# Substitutions in a nanobody modelled against a DUF7352 domain-containing protein

## The starting design and its interface

The target is a DUF7352 domain-containing protein, and the sequence shown may represent a single domain of it. The binder is a 125-residue nanobody (VHH). All structures and binding changes described here are the predictions of a computational model rather than experimental observations.

Target sequence: MSKILKHYIMPSADVQHIEVPIGSQLISVIEQRDCIVVYALVDDPDREKEKVPVMCVGTGWDIKVPDDHYILRLIGTVKVGELVWHVLELQDINELPF

Starting binder sequence: QVQLVETGGGLVQTGGSLRLSCKASGRTSNIVLSGWFRQAPGKERDFVAKILKSGSKTTYADSVKGRFTISRDNASNMVYLLMNNLKPEDTAVYYCAAIAVRPGRGGIFDPTEYWGQGTQVTVSS

Here is the predicted structure of the unmutated complex.
């Protein structure tokens, strides 16, 4: 049975990881009480977890994606106070079927 | 679109060495991963080696570790496979492969695989 679960993240120039059951999708981001919250659609909450790489970066930042990752998609953009944050999902190149 | 062309195959004696080259052309800036595969007669295509675009990480099949070296020269869009201490079981058609992702405004879409035509390597007893 699918659920939507929330995860907190912080702005950072570095890659962060969101732990979700395998097969989950990161679907949206909002501001909640000055925090940045990422929501995941989880098909099976009891399934083994994986680490999904993300970046949360500000408008105008130099974005330094690790050479073994690429930007997979924009999850969302959120305003916290006067600052605007962009949450990007990355793909680990080593996990591609190659 | 990316085109890959292999060169450097041929006939070599057991214990010999050979260097394969793969020239990439087209939208090569989209390549994130390059590699070599091989297919012996009557067998499935097998992984040999892969290398990140940056060159910072290489991965090898167990059967070739210590004997084969993958490298790249991004200035010339070349990927190489140096094969040392060749054995008859290394006989195969060797294929250069690459994964490219299309840069988008705000996102990268699904990766696309590109393959060369193959080059024959024959290792005699």
């Amino acid at each position: 049975m699918s659920k939507i679960l929330k995860h907190y993240i912080m702005p950072s120039a570095d890659v962060q990881h969101i732990e979700v059951p395998i097969g989950s999708q990161l679907i949206s981001v909002i501001e909640q009480r000055d925090c940045i919250v990422v929501y995941a659609l989880v098909d099976d909450p009891d399934r083994e977890k994986e680490k999904v790489p993300v970046m949360c970066v500000g408008t105008g930042w130099d974005i330094k994606v690790p050479d073994d990752h690429y930007i997979l998609r924009l999850i969302g953009t959120v305003k916290v106070g006067e600052l605007v944050w962009h949450v990007l999902e990355l793909q680990d190149i080593n996990e591609l079927p190659f | 679109q990316v085109q890959l062309v292999e060169t450097g195959g041929g006939l070599v004696q057991t214990g010999g060495s050979l260097r394969l080259s793969c020239k990439a052309s087209g939208r090569t800036s989209n390549i994130v991963l390059s590699g070599w595969f091989r297919q012996a007669p009557g067998k499935e295509r097998d992984f040999v080696a892969k290398i990140l675009k940056s060159g910072s990480k290489t991965t090898y099949a167990d059967s070739v570790k210590g004997r084969f070296t993958i490298s790249r020269d991004n200035a010339s869009n070349m990927v190489y496979l140096l094969m040392n201490n060749l054995k008859p079981e290394d006989t195969a058609v060797y294929y250069c492969a690459a994964i490219a992702v299309r840069p988008g405004r705000g996102g990268i879409f699904d990766p696309t695989e590109y393959w060369g035509q193959g080059t024959q390597v024959t290792v005699s007893s």

Residues are numbered sequentially along each chain, not by an antibody numbering scheme.

The starting binder sits against the C-terminal portion of the target. The last target residue, Phe98, is surrounded by binder Leu33 (CDR1), Phe37 (framework), Lys50 (CDR2), and Ala97 and Ile99 (CDR3). Binder Ile99 and Pro111 rest on target Leu96, and binder Val101 meets target Tyr70. Target Ile93, in a short helix, contacts binder Val32, Leu33 and Leu52. That last leucine also lies against an acidic target loop, Asp67–Asp68, where binder Ser54 and Ser56 hydrogen-bond to Asp67.

Each design below is made from, and compared with, the parent, meaning the best design up to that point. All substitutions are in the binder.

## The acidic loop, helix and strand

If p.Leu52Met is introduced into CDR2, binding to the target is predicted to weaken. The parent's leucine bridges target Asp67, Asp68 and Ile93, whereas the methionine design cannot be placed on the target with confidence. Both side chains are hydrophobic, so the branched shape of leucine may matter here as well as its nonpolar character. The parent is retained.

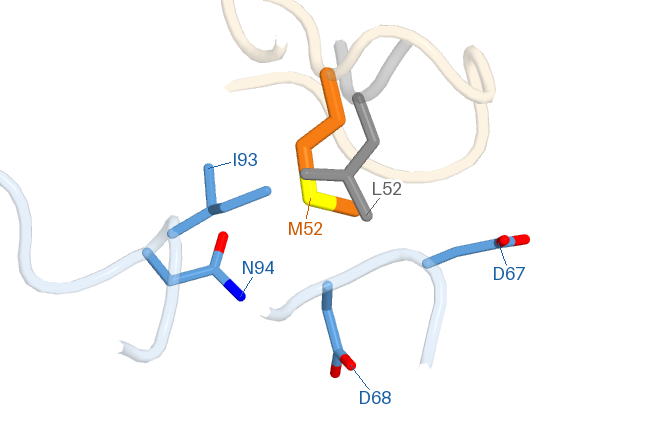
The p.Leu52Met site beside target Asp67, Asp68, Ile93 and Asn94, with the old side chain gray, the new one orange and target residues blue. Each close-up shows one of several predicted models, with close polar atoms joined by dashes; the text counts only contacts that most of the models share.

Were the binder to take on p.Val32Leu and p.Gly107Phe, the expected result would be essentially no change in binding. The longer residue 32 keeps target Ile93 and also reaches Tyr70. In CDR3, Gly107 only grazes target Leu72 and Arg73, while Phe107 lies against target Leu74 and forms a main-chain hydrogen bond with it. Binder Phe109 picks up target Ile71, binder Pro111 picks up Tyr70, and binder Lys50 trades packing on Phe98 for a hydrogen bond to its backbone. The added contacts do not explain the flat outcome, and neither substitution is kept at this stage.

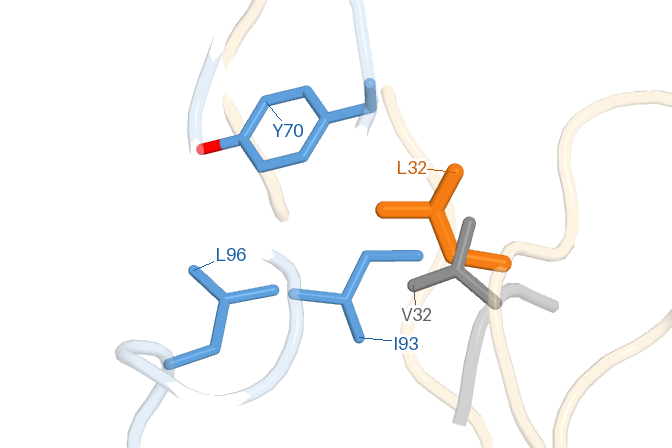
The p.Val32Leu site with target Tyr70, Ile93 and Leu96.

Taken as a pair, p.Lys53Gly and p.Ile108Thr appear to favor binding in the model. Residue 53, in CDR2, has no stable contact with the target before or after. In CDR3, Ile108 only brushes target Leu72, whereas Thr108 settles against target Arg73. Threonine is still β-branched, which suits an extended backbone, and its hydroxyl may make it a better neighbor for arginine. An indirect effect of the glycine is also possible, so the credit cannot be divided. This design becomes the parent.

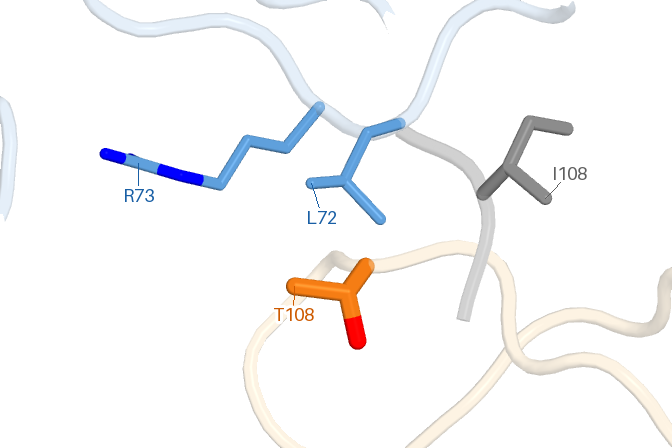
The p.Ile108Thr site with target Leu72 and Arg73, showing the old binder superposed on the new pose.

Once p.Thr108Gln is introduced, the computed interaction persists largely unaltered. Glutamine preserves the contact with target Arg73 and extends to Leu72. The position seems to accept polar side chains of different lengths, with no evident reward for the extra reach. Thr108 stays.

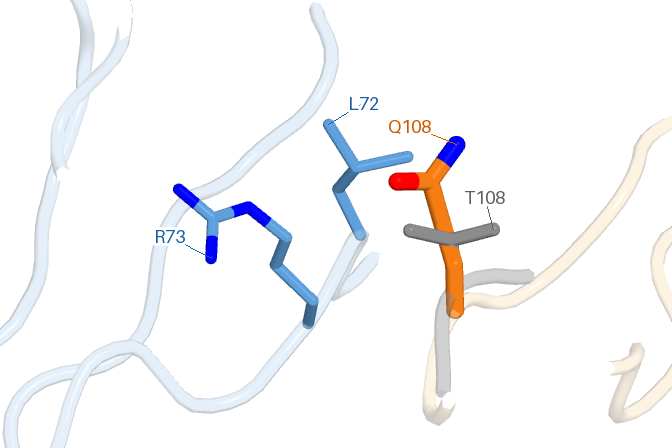
The p.Thr108Gln site with target Leu72 and Arg73.

## CDR3 against target Tyr70 and the C-terminal tail

In this binder, the combination of p.Leu33Phe, p.Ala98Phe, p.Val101Tyr and p.Phe109Trp sharply reduces predicted binding. In the parent, Leu33 spans target Ile93 and Phe98, binder Ala98 is at the fringe of target Phe98, and Val101 rests on target Tyr70. Binder Phe109 also contacts Tyr70 and makes a main-chain hydrogen bond to target Leu72. The variant has no reliable bound structure. Every substitution adds aromatic bulk, so crowding is plausible, but none can be singled out and all are discarded.

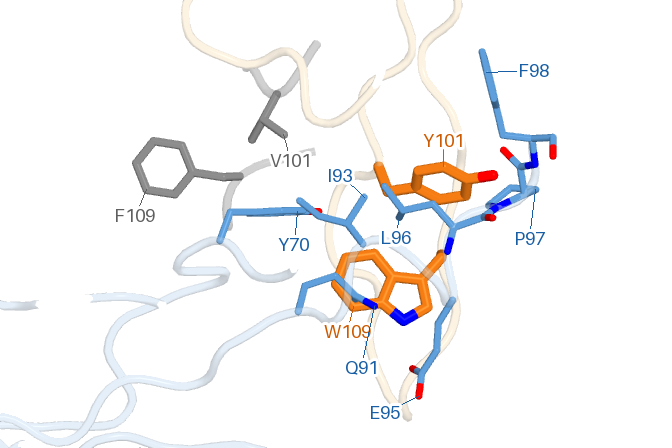
The p.Phe109Trp and p.Val101Tyr sites near target Tyr70, Ile93, Leu96 and Phe98, with the variant superposed on the parent's pose.

Against the target, the variant carrying p.Ile99Thr and p.Val101Met is predicted to perform far worse than the parent. Binder Ile99 ordinarily covers target Leu96 and Phe98, and Val101 sits on Tyr70, but the model finds no convincing placement for the variant. Threonine brings a hydroxyl to a hydrophobic contact, and methionine replaces a compact side chain with a long, flexible one. Either could be responsible, and the parent stands.

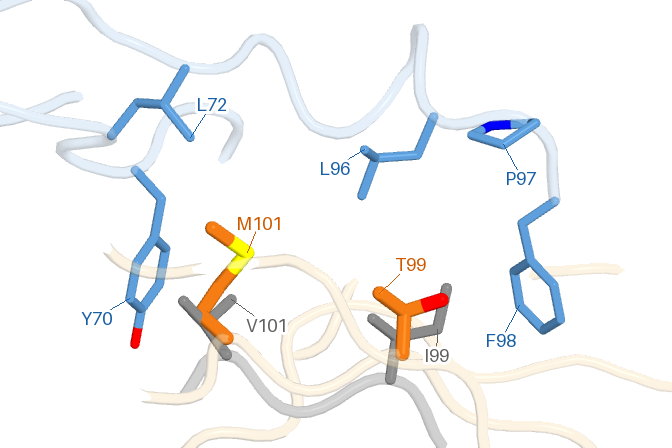
The p.Ile99Thr and p.Val101Met sites with target Tyr70, Leu72, Leu96, Pro97 and Phe98.

If p.Val101Trp and p.Glu113Trp are introduced, binding is expected to weaken greatly. The parent's Val101 contacts target Tyr70, while its Glu113 scarcely reaches target Pro97. With both tryptophans present, the binding mode is uncertain. Each design that enlarges residue 101 has fared poorly, which suggests limited room beside Tyr70, although other substitutions accompany it every time. The pair is not retained.

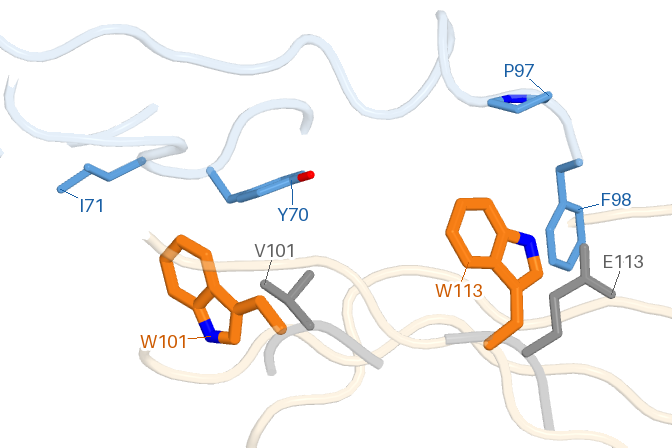
The p.Val101Trp and p.Glu113Trp sites with target Tyr70, Ile71, Pro97 and Phe98.

Were the binder to take on p.Pro111Leu, the result would be a large loss of predicted binding. Pro111 lies against target Leu96, and its replacement leaves no well-defined complex. Leucine could supply a hydrophobic contact too, but it lacks the ring that restricts the backbone. Proline may therefore hold CDR3 in shape as well as fit a small space. It remains in the parent.

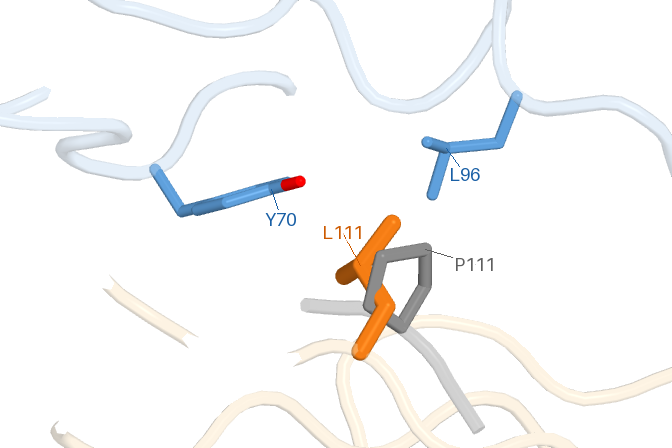
The p.Pro111Leu site with target Tyr70 and Leu96.

Taken on its own, p.Glu113Tyr appears to favor modelled binding. Where glutamate makes only glancing contact with target Pro97, tyrosine packs against Pro97 and Phe98 and hydrogen-bonds to the Pro97 backbone. Binder Phe109 gives up its contact with target Tyr70. Aromatic rings stack well on proline, and removing a negative charge near the acidic target tail may also help. The earlier tryptophan at 113 came with a change at 101, so it says little about this position alone. The Tyr113 design is the new parent.

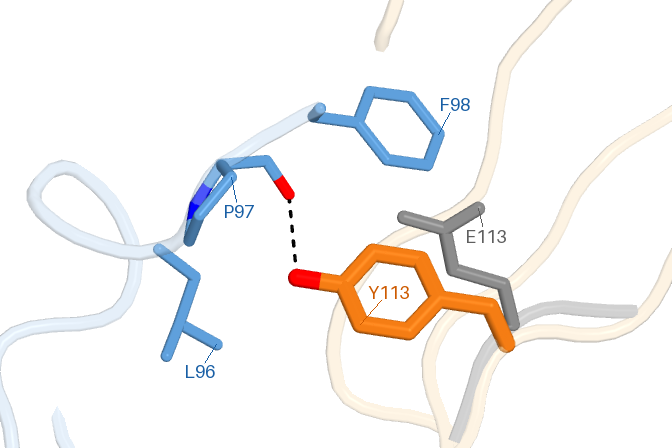
The p.Glu113Tyr site with target Leu96, Pro97 and Phe98.

## The strand edge and the pocket around target Phe98

Once p.Val32Leu, p.Ala97Lys, p.Gly107Phe and p.Asp110Ile are introduced, the predicted interaction strengthens. As before, Leu32 adds target Tyr70 to its Ile93 contact, and Phe107 gains packing and a main-chain hydrogen bond at target Leu74. Lys97 contacts target Phe98, as alanine does, and residue 110 makes no lasting contact in either form. Elsewhere, binder Phe47 joins the pocket around Phe98 and binder Tyr113 leaves it, while binder Phe109 gains target Ile71 and binder Pro111 gains Tyr70.

The substitutions at 32 and 107 are neutral as a pair in the starting design, so the gain may come from those at 97 and 110, or from the combination in this parent. Adding lysine and removing aspartate both make the binder more positive, which could suit an acidic target surface. All four are carried forward.

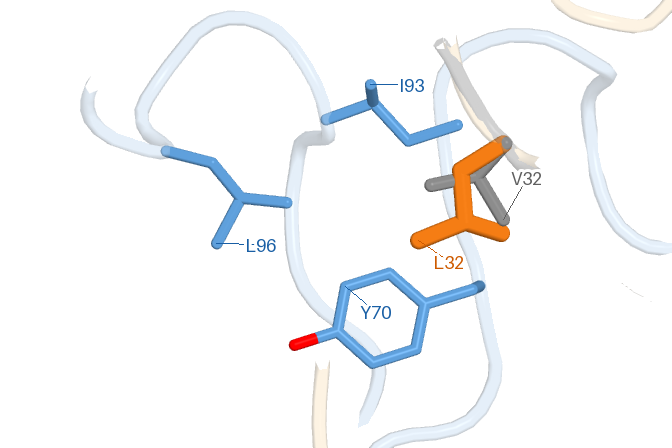
The p.Val32Leu site in this design, with target Tyr70, Ile93 and Leu96.

In this binder, p.Lys50Arg together with p.Phe107Leu reduces computed binding. Arg50 still contacts target Phe98 and adds a hydrogen bond to target Asn94. Leu107 retains both the packing and the main-chain bond at target Leu74. The contacts do not account for the decline, though they show that a new hydrogen bond need not mean a better design. The parent keeps Lys50 and Phe107.

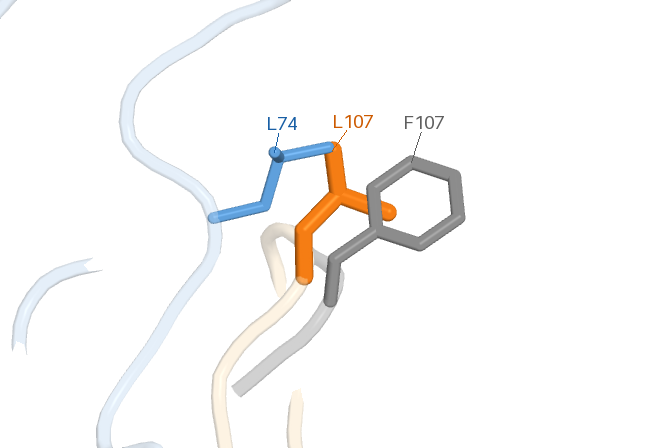
The p.Phe107Leu site with target Leu74.

Against the target, the p.Lys97Tyr variant is predicted to perform worse than the parent. Lysine lies against target Phe98, but tyrosine hardly meets it. Binder Leu33 and Ile99 also lose Phe98, and binder Tyr113 no longer packs on target Pro97. Alanine and lysine both fit here, so the broad, rigid ring may be displacing the target's tail from its pocket. Lys97 is retained.

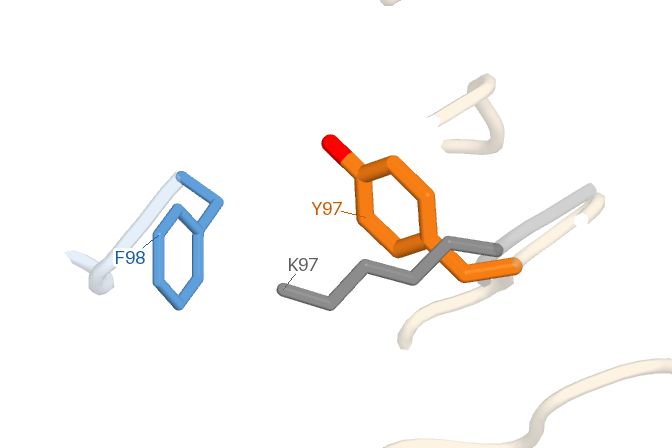
The p.Lys97Tyr site with target Phe98.

If p.Gly35Phe and p.Leu52Tyr are introduced, binding is predicted to weaken. Phe35, in CDR1, contacts target Phe98, which glycine only borders, but binder Phe37 and Lys97 lose their hold on that residue. Tyr52 stays against target Asp67 and Asp68 and hydrogen-bonds to Asn94, yet it no longer covers Ile93. Binder Ser54 also stops packing on Asp67. Both rings seem to make new contacts at the expense of existing ones, and their separate effects are unresolved. Neither is kept.

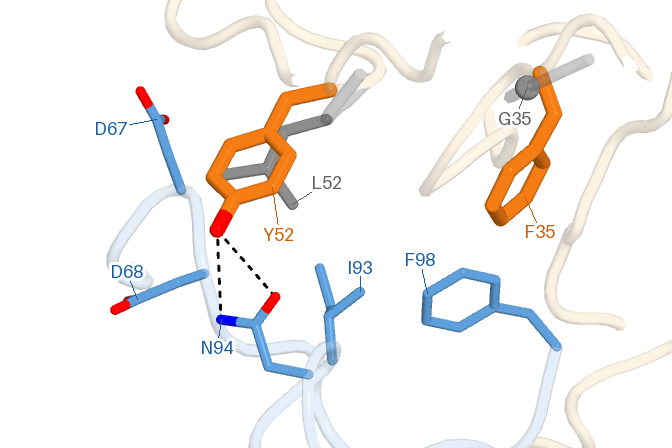
The p.Leu52Tyr and p.Gly35Phe sites with target Asp67, Asp68, Ile93, Asn94 and Phe98.

## The acidic loop and the surface around target Tyr70 and Ile93

Were the binder to take on p.Leu52Glu, a severe loss of binding would be expected. Of leucine's target partners Asp67, Asp68 and Ile93, glutamate keeps only Asp68, and the hydrogen bond from binder Ser56 to Asp67 disappears. A carboxylate is probably repelled by the aspartates and is a poor cover for isoleucine. Together with the methionine design, this points to a need for both nonpolar chemistry and a particular shape. Leu52 stays.

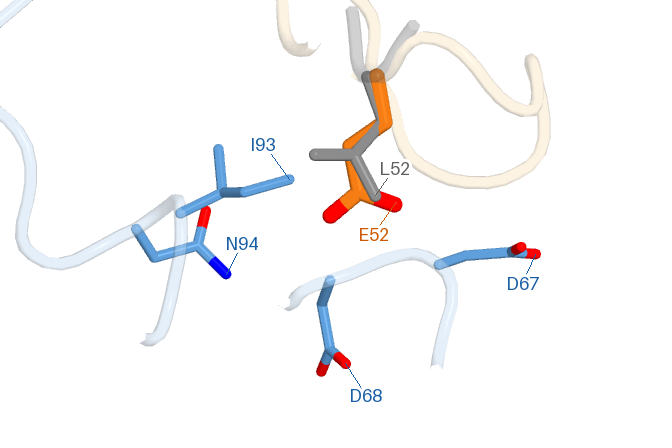
The p.Leu52Glu site with target Asp67, Asp68, Ile93 and Asn94.

Taken on its own, p.Pro111Tyr appears to strongly disfavor binding in the model. In the current parent, proline touches both target Tyr70 and Leu96, whereas tyrosine keeps only Leu96. Aliphatic and aromatic replacements have now each fared much worse, consistent with a role for proline's compactness or its constrained backbone. The parent is unchanged.

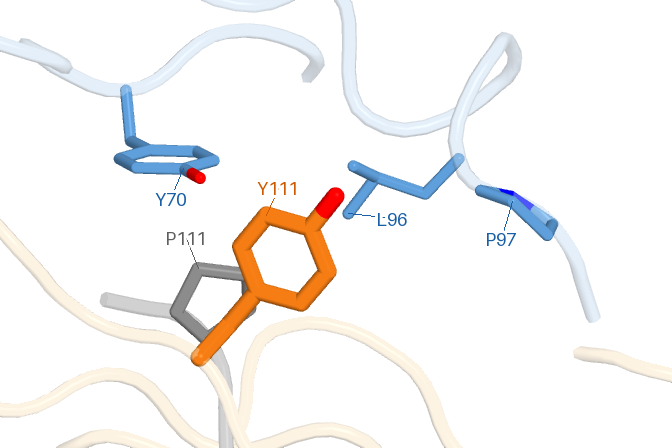
The p.Pro111Tyr site with target Tyr70, Leu96 and Pro97.

Once p.Leu32Phe and p.Gly106Thr are introduced, the modelled interaction weakens markedly. Phe32 contacts the same target residues as leucine, Tyr70 and Ile93. Thr106 loses glycine's marginal contact with target Leu74, and binder Pro111 parts from target Leu96. These modest changes do not fully explain so large a decline. The ring may crowd its neighbors, or CDR3 may need glycine's backbone freedom at 106. Both substitutions are dropped.

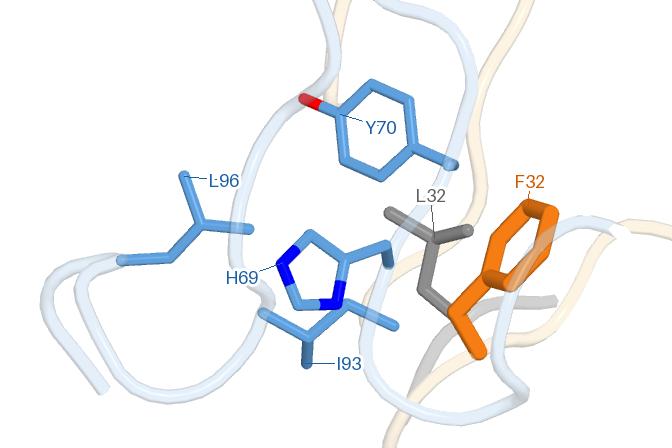
The p.Leu32Phe site with target His69, Tyr70, Ile93 and Leu96.

In this binder, the set of p.Leu33Tyr, p.Gly35Pro, p.Lys50Gly and p.Leu52Ile greatly reduces predicted binding. In the parent, Leu33 and Lys50 line the pocket for target Phe98, Gly35 lies at its edge, and Leu33 and Leu52 share target Ile93. The variant yields no trustworthy complex. Reshaping the pocket and the neighboring contact with the acidic loop at once may be too disruptive, but no individual cause can be assigned. The parent is retained.

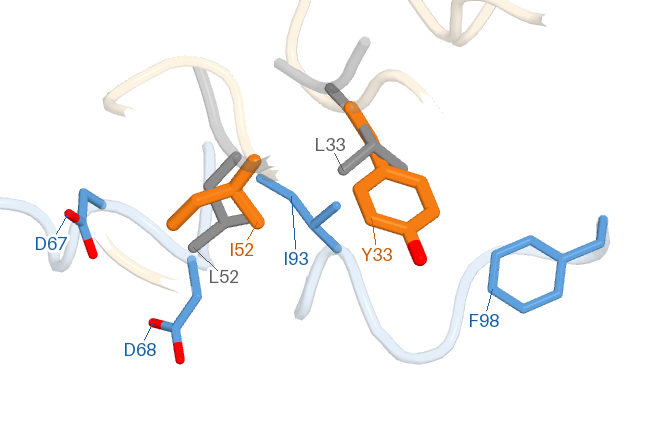
The p.Leu52Ile and p.Leu33Tyr sites with target Asp67, Asp68, Ile93 and Phe98.

## The complete interface

The best design overall carries p.Val32Leu, p.Lys53Gly, p.Ala97Lys, p.Gly107Phe, p.Ile108Thr, p.Asp110Ile and p.Glu113Tyr. It is predicted to bind far better than the starting design, and its interface is modelled with confidence.

Final binder sequence: QVQLVETGGGLVQTGGSLRLSCKASGRTSNILLSGWFRQAPGKERDFVAKILGSGSKTTYADSVKGRFTISRDNASNMVYLLMNNLKPEDTAVYYCKAIAVRPGRGFTFIPTYYWGQGTQVTVSS

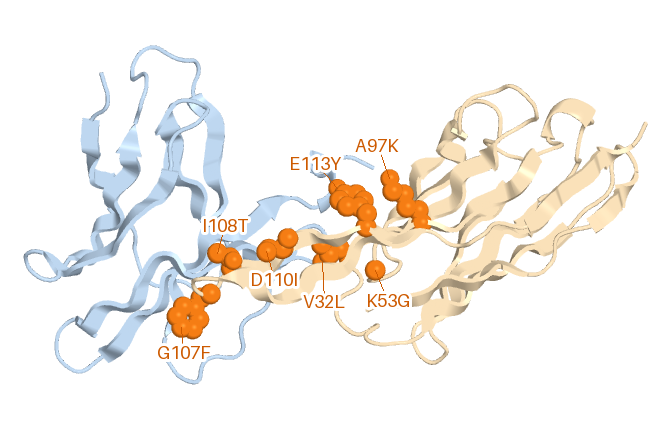
The whole final complex, with the target pale blue, the binder pale orange and side chains that differ from the start shown as orange spheres.

## What the target asks of a binder

At the target's tail, the predictions favor a pocket for Phe98 formed by binder Leu33, Phe37, Phe47, Lys50, Lys97 and Ile99. Tyrosine at binder position 113 adds packing and a backbone hydrogen bond at target Pro97, and it is the only substitution to improve predicted binding by itself.

Across target Tyr70, Ile93 and Leu96, they favor closely fitting nonpolar side chains, namely leucine or valine at binder position 32, valine at 101 and proline at 111. At the acidic loop, the preferred arrangement is binder Leu52, with Ser54 and Ser56 hydrogen-bonding to target Asp67. Along the target strand from Ile71 to Leu74, the best design pairs main chains through binder Phe107 and Phe109, with a polar residue at 108 beside target Arg73, where threonine and glutamine serve about equally.

The predictions argue against replacing binder Pro111 or Leu52, and especially against a negative charge at 52. They also disfavor tyrosine at 97 and, on the weaker evidence of combined substitutions, added bulk at 33, 35 or 101. Extra contacts alone are an unreliable guide on this target, particularly when they displace those already holding its Phe98 and Ile93.